How does a small helical protein grip a surface that mixes oily side chains with charged ones? It has to cover the oily parts without stranding a charge away from water. The target here is an ArsR family transcriptional regulator from Bacteroidota, possibly a single domain of it.

Target sequence: MTSLMERISEEELNKASNILKVIAHPVRMCIVDLLRDNNRLSVVELQGLLNLEQPIASQHLTLMQDKGILRSERVGKNRFYSLAKTDLTRVVDCIEHCLGGSK

Starting minibinder, 65 residues: MSEPLEELLEAFEEVAEALGELPEYFRNSDSPAIRRAYRNAEKAKRAFERLAEEVAELIEEERSS

Predicted structure:
Amino acid sequence: MTSLMERISEEELNKASNILKVIAHPVRMCIVDLLRDNNRLSVVELQGLLNLEQPIASQHLTLMQDKGILRSERVGKNRFYSLAKTDLTRVVDCIEHCLGGSK
Amino acid sequence: MSEPLEELLEAFEEVAEALGELPEYFRNSDSPAIRRAYRNAEKAKRAFERLAEEVAELIEEERSS
């Protein structure tokens, strides 16, 4: 079996850790999960689903976009967010695979 | 080598903790998307806990060699 360090560089491990720490927040994890199940959602939809005031929701979304976890596009007057081809889900899957943890 | 693994361990633990802090009213929300997100969070929490255990074992093995 190859070790995690043989298949993933220290830089990739640090990147994965930083991404995970950004989403290590109840609201931000819920945003990730909602966007996994829904291709994209507007700020208004996320705000309503999460029962958050718009400035609070926007703050989380902007942080996650700035860290490369989300991408957004403007459609009319609305801004929609989706998962960037981000490594969050792929990072978790890759790390689980590299650790040899079968289920 | 163990410093990046320790950071990863900490990150997995933080994610698992955050997943356990989702509001309980999500469980019975009128929104199917929110109910599904809550159930997915419960499953994800267990997965991150297992990943943290595996990384902790790697750290222990590294210290023993």

All structures and binding effects here are computed, not measured, and may be mistaken. Each variant is built on the running best and compared with it.

Q: The starting design has no reliable placement on the target, so its contacts are unknown. What does E to D at position 54, in the second helix, do?

A: Predicted affinity is essentially unchanged. The shorter side chain keeps its negative charge, and the placement stays uncertain.

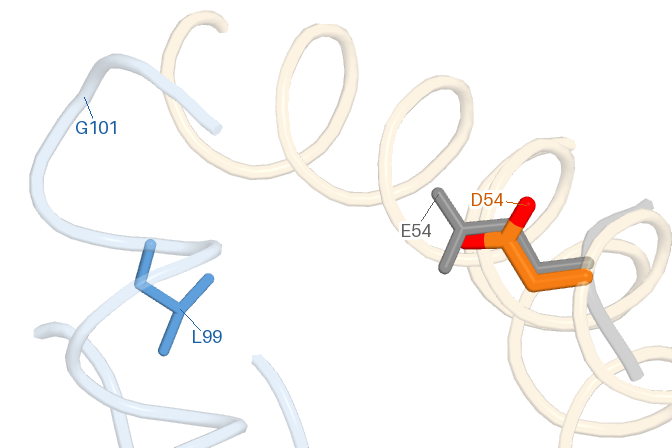
E to D at binder position 54 near target L99 and G101, with the old side chain gray, the new one orange and target residues blue. The close-ups each come from a single predicted structure, whose polar contacts are dashed; the text follows the consensus of the predictions, so the two can differ.

Q: What about three mutations in the first helix: E to K at position 7, L to I at 8 and F to W at 12?

A: This variant is expected to be a weaker binder and is dropped. It too lacks a dependable placement, so contacts cannot explain the loss.

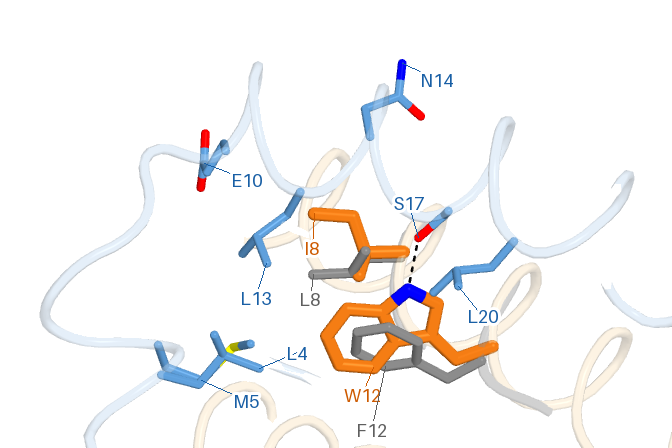
L to I at 8 and F to W at 12, overlaid near target L13, S17 and L20.

Q: With contacts still unknown, what comes of E to N at position 24, in the first helix?

A: The predicted effect is large and positive, and this becomes the running best. The binder now has a defined placement, yet its N24 makes no lasting target contact. Removing a negative charge may help indirectly, but the contacts do not show how.

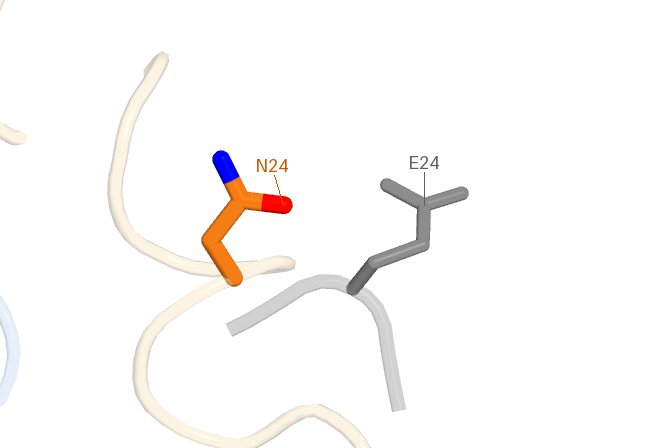
E to N at 24, overlaid, with no target residue close enough to draw.

Q: Binder P4 rests against target E10 and L13. What follows from P to A at position 4?

A: Little change in affinity is expected, and proline stays. Alanine touches the same residues, suggesting that the ring is dispensable.

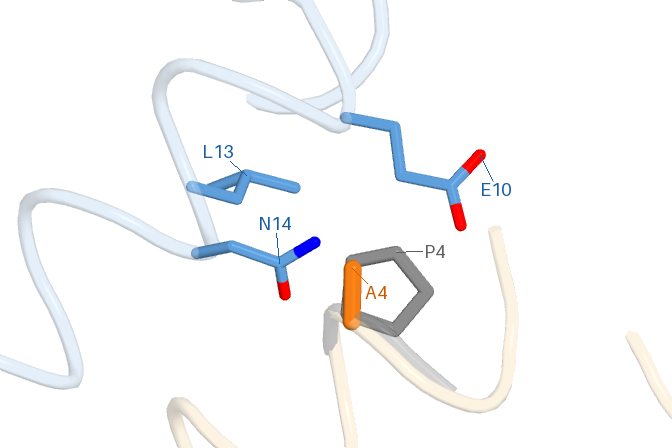
P to A at 4, beside target E10, L13 and N14.

Q: Binder E7 forms a salt bridge with target K21, A37 grazes target C30, and E54 touches target M1. What about E to N at position 7, A to M at 37 and E to R at 54?

A: Together they are expected to enhance affinity, and all three are carried forward. N7 hydrogen-bonds to target N14 and K21, while M37 lies against target M29, C30 and D33. R54 has no stable contact, and binder I34 now reaches target C30. Methionine's long, flexible chain plausibly fills space that alanine leaves empty, but no single mutation can be credited.

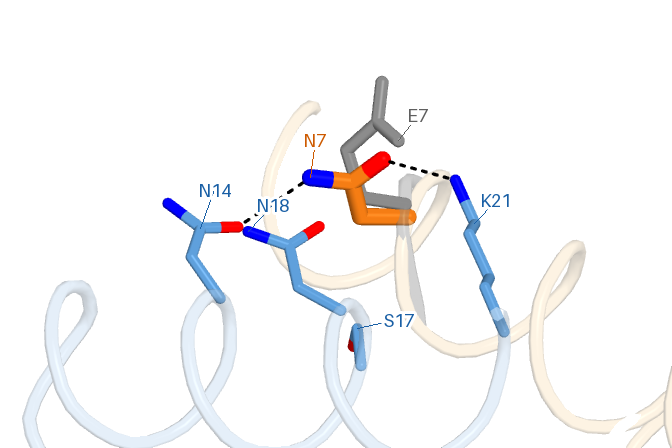
E to N at 7, among target N14, S17, N18 and K21.

Q: Binder Y25 covers target H25, P26 and V27. How does Y to Q at position 25 fare?

A: Predicted binding is about level, so tyrosine remains. Glutamine loses those contacts, and binder F26 leaves target V27. New contacts from binder I34 and L58 to target L34 and L4, respectively, may compensate.

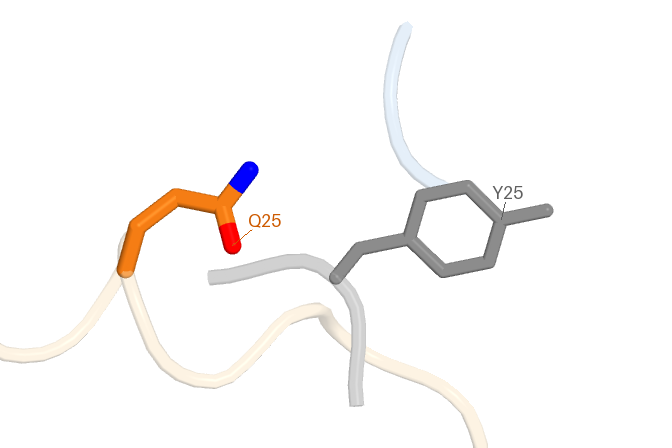
Y to Q at 25, overlaid, with no target residue in drawing range.

Q: Binder A33, in the second helix, just brushes target D33 and L34. What happens with A to K at position 33?

A: The predicted effect is neutral, and the mutation is not kept. Lysine leans on target L34 without forming a salt bridge, while binder R36 loses its bridge to target D37.

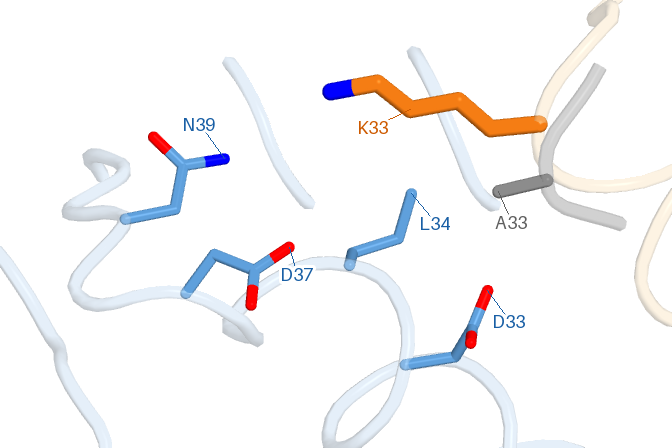
A to K at 33, near target D33, L34 and D37.

Q: Binder F48 makes no consistent target contact. What is the effect of F to L at position 48?

A: It is expected to reduce affinity, so phenylalanine stays. Leucine makes no lasting contact either. Despite gains elsewhere, binder V15 and A18 lose target M29, and binder N7 loses its hydrogen bond to target N14. The effect seems indirect, perhaps through how the binder's helices sit together.

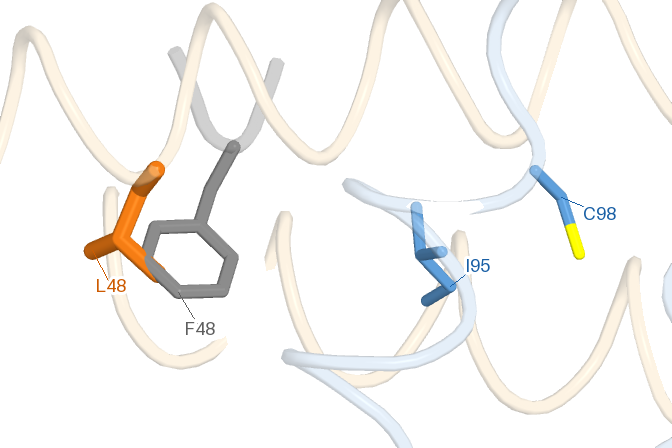
F to L at 48, near target I95 and C98.

Q: Binder E14 touches target K21, L22 sits on target P26, and F26 spans target P26, V27, C30 and L50. What about E to N at position 14, L to A at 22 and F to R at 26?

A: A much weaker binder is expected, and the set is discarded. The binder shifts: N14 only skims target A24, A22 still meets target P26, and R26 has no stable contact. Binder E10 also loses its salt bridge to target K21. Replacing an aromatic ring with a charge on an oily patch is a likely cost, though it is not tested alone.

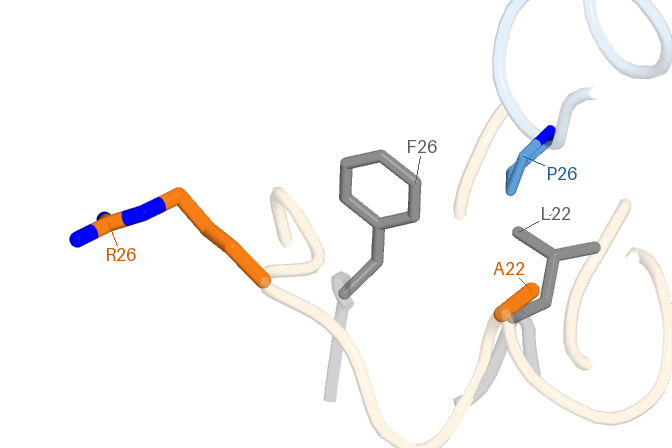
F to R at 26 and L to A at 22, overlaid beside target P26.

Q: Binder L22 still lies on target P26. What does L to E at position 22 do by itself?

A: The predicted effect is strongly negative, and leucine is retained. Glutamate comes away from the target, binder A18 loses target H25 and M29, and binder Y25 loses target H25. A carboxylate is costly to bury, and probably cannot replace leucine against proline's nonpolar ring.

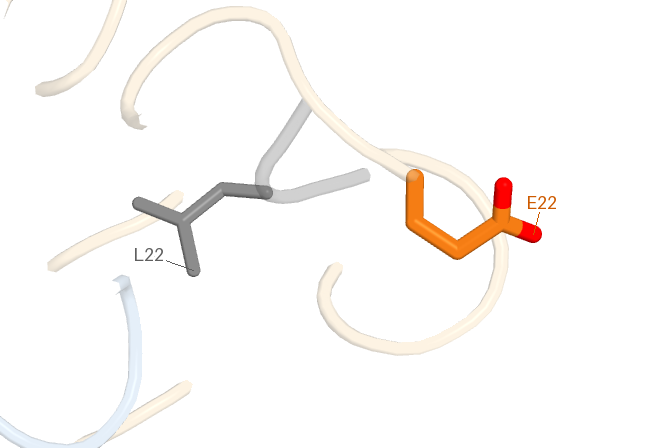
L to E at 22, overlaid, with no target residue near enough to show.

Q: Binder Y38, in the second helix, has no persistent target contact. What comes of Y to I at position 38?

A: This variant is expected to be a stronger binder and becomes the running best. Isoleucine also stays off the target, but binder L22 gains target M29 and binder L58 gains target L99. A change in the binder's own packing may bring these oily side chains together.

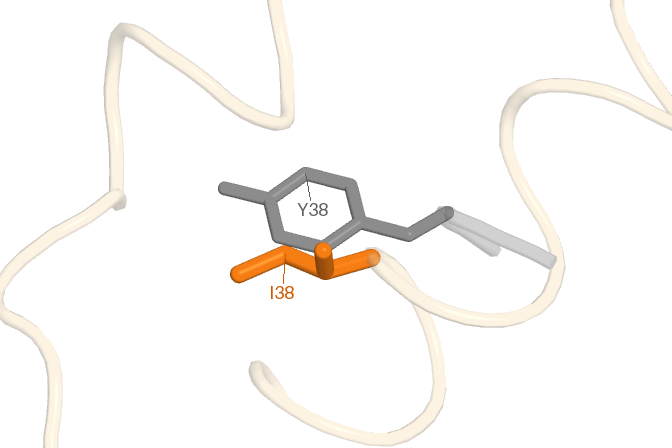
Y to I at 38, with no target residue close enough to draw.

Q: Binder N28, in the loop, has no lasting target contact. How does N to D at position 28 fare?

A: Expected affinity hardly moves, and asparagine stays. Aspartate also sits clear of the target, where water presumably accommodates its charge.

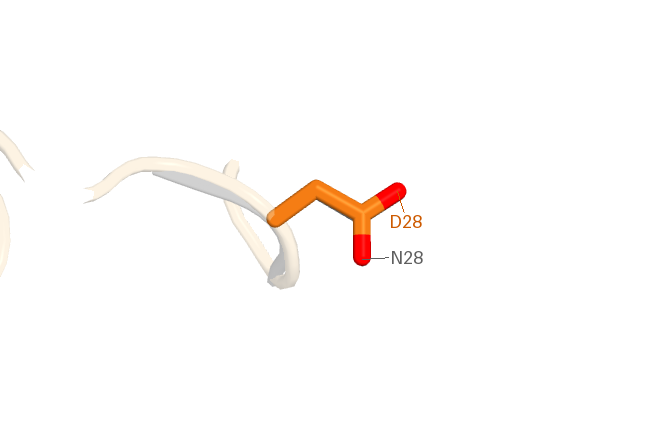
N to D at 28, with no target residue in drawing range.

Q: Binder P4 touches target E10 and L13, V15 meets target L20, A24 and M29, and A18 meets target A24, H25 and M29. What about P to D at position 4, V to H at 15 and A to D at 18?

A: These are expected to reduce affinity sharply and are dropped. The binder no longer has a reliable placement. Larger polar groups at 15 and 18 probably fit this snug, mostly nonpolar surface poorly, and aspartate at 4 may repel target E10. Their separate effects are unknown.

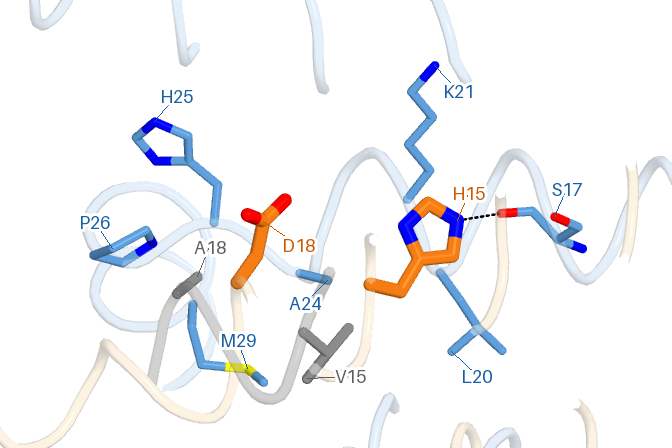
V to H at 15 and A to D at 18, near target L20, A24, H25 and M29.

Q: Binder F12 lies against target L20 and I95. What follows from F to Y at position 12?

A: Predicted binding is much the same, so phenylalanine remains. Tyrosine keeps target L20 but loses I95, suggesting that the hydroxyl is tolerated without adding anything.

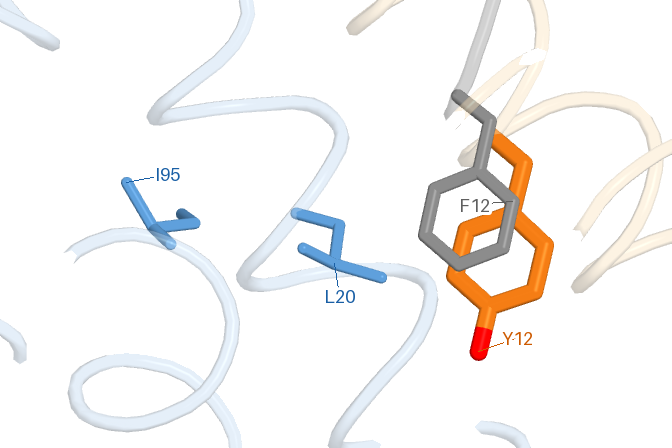
F to Y at 12, beside target L20 and I95.

Q: Binder E21 only grazes target P26. What happens with E to R at position 21?

A: No clear affinity change is predicted, and glutamate stays. Arginine contacts target P26 more fully, but binder N7 loses its hydrogen bond to target K21, possibly offsetting that gain.

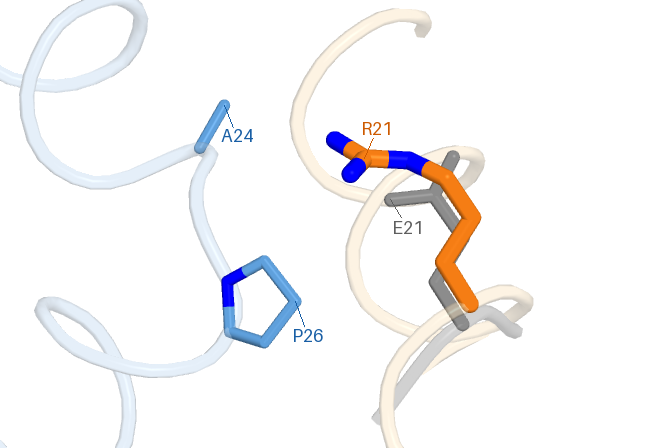
E to R at 21, near target A24 and P26.

Q: Binder P4 touches target E10 and L13, A33 brushes target L34, and F48 has no stable contact. What about P to A at position 4, A to K at 33 and F to R at 48?

A: The predicted effect is about neutral, and none is kept. A4 preserves its contacts, K33 forms salt bridges with target D33 and D37, and R48 forms one with target E96. However, binder L22 loses target M29 and binder L58 loses target L99. Exposed salt bridges often add little and may only balance the lost packing.

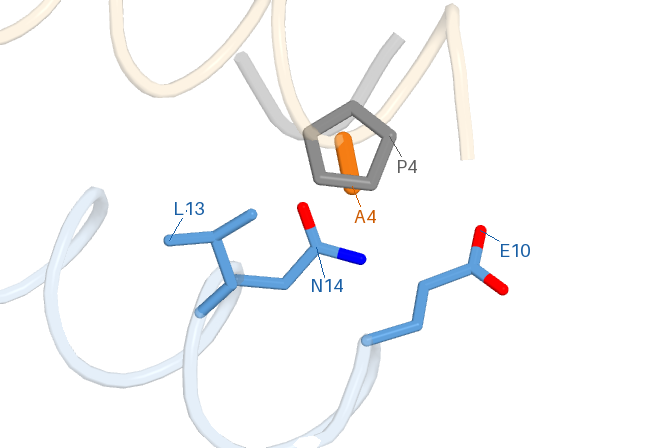
P to A at 4, beside target E10, L13 and N14.

The overall best design carries N7, N24, M37, I38 and R54. It has a confidently modelled interface and is expected to be a much stronger binder than the start.

Final sequence: MSEPLENLLEAFEEVAEALGELPNYFRNSDSPAIRRMIRNAEKAKRAFERLAERVAELIEEERSS

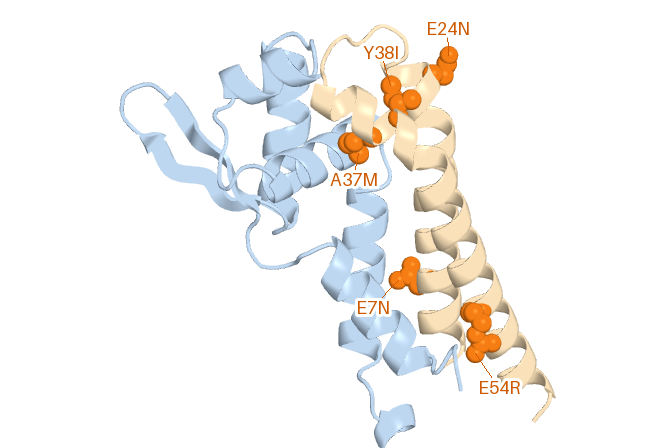
The final complex, with the target pale blue, the binder pale orange and side chains changed from the start as orange spheres.

For this target, the predictions favor a largely nonpolar face on the binder's first helix. Small A11, V15 and A18 fit along the target stretch from S17 to M29, while the binder's larger L22 and F26 cover the patch formed by target P26, V27, M29 and C30. Binder F12 meets target L20 and I95. From the second helix, I34 and M37 gather around target C30, and L51 and L58 reach target V92 and L99.

Polar groups suit the rim, where binder N7 and E10 engage target K21 and binder R36 pairs with target D33 and D37. Away from direct contact, the predictions favor asparagine over glutamate at binder position 24, isoleucine over tyrosine at 38 and phenylalanine over leucine at 48. They argue against glutamate at 22 and, from combined mutations only, against charged or larger polar groups at 15, 18 and 26. Extra salt bridges bring no predicted gain when they come at the expense of nonpolar packing.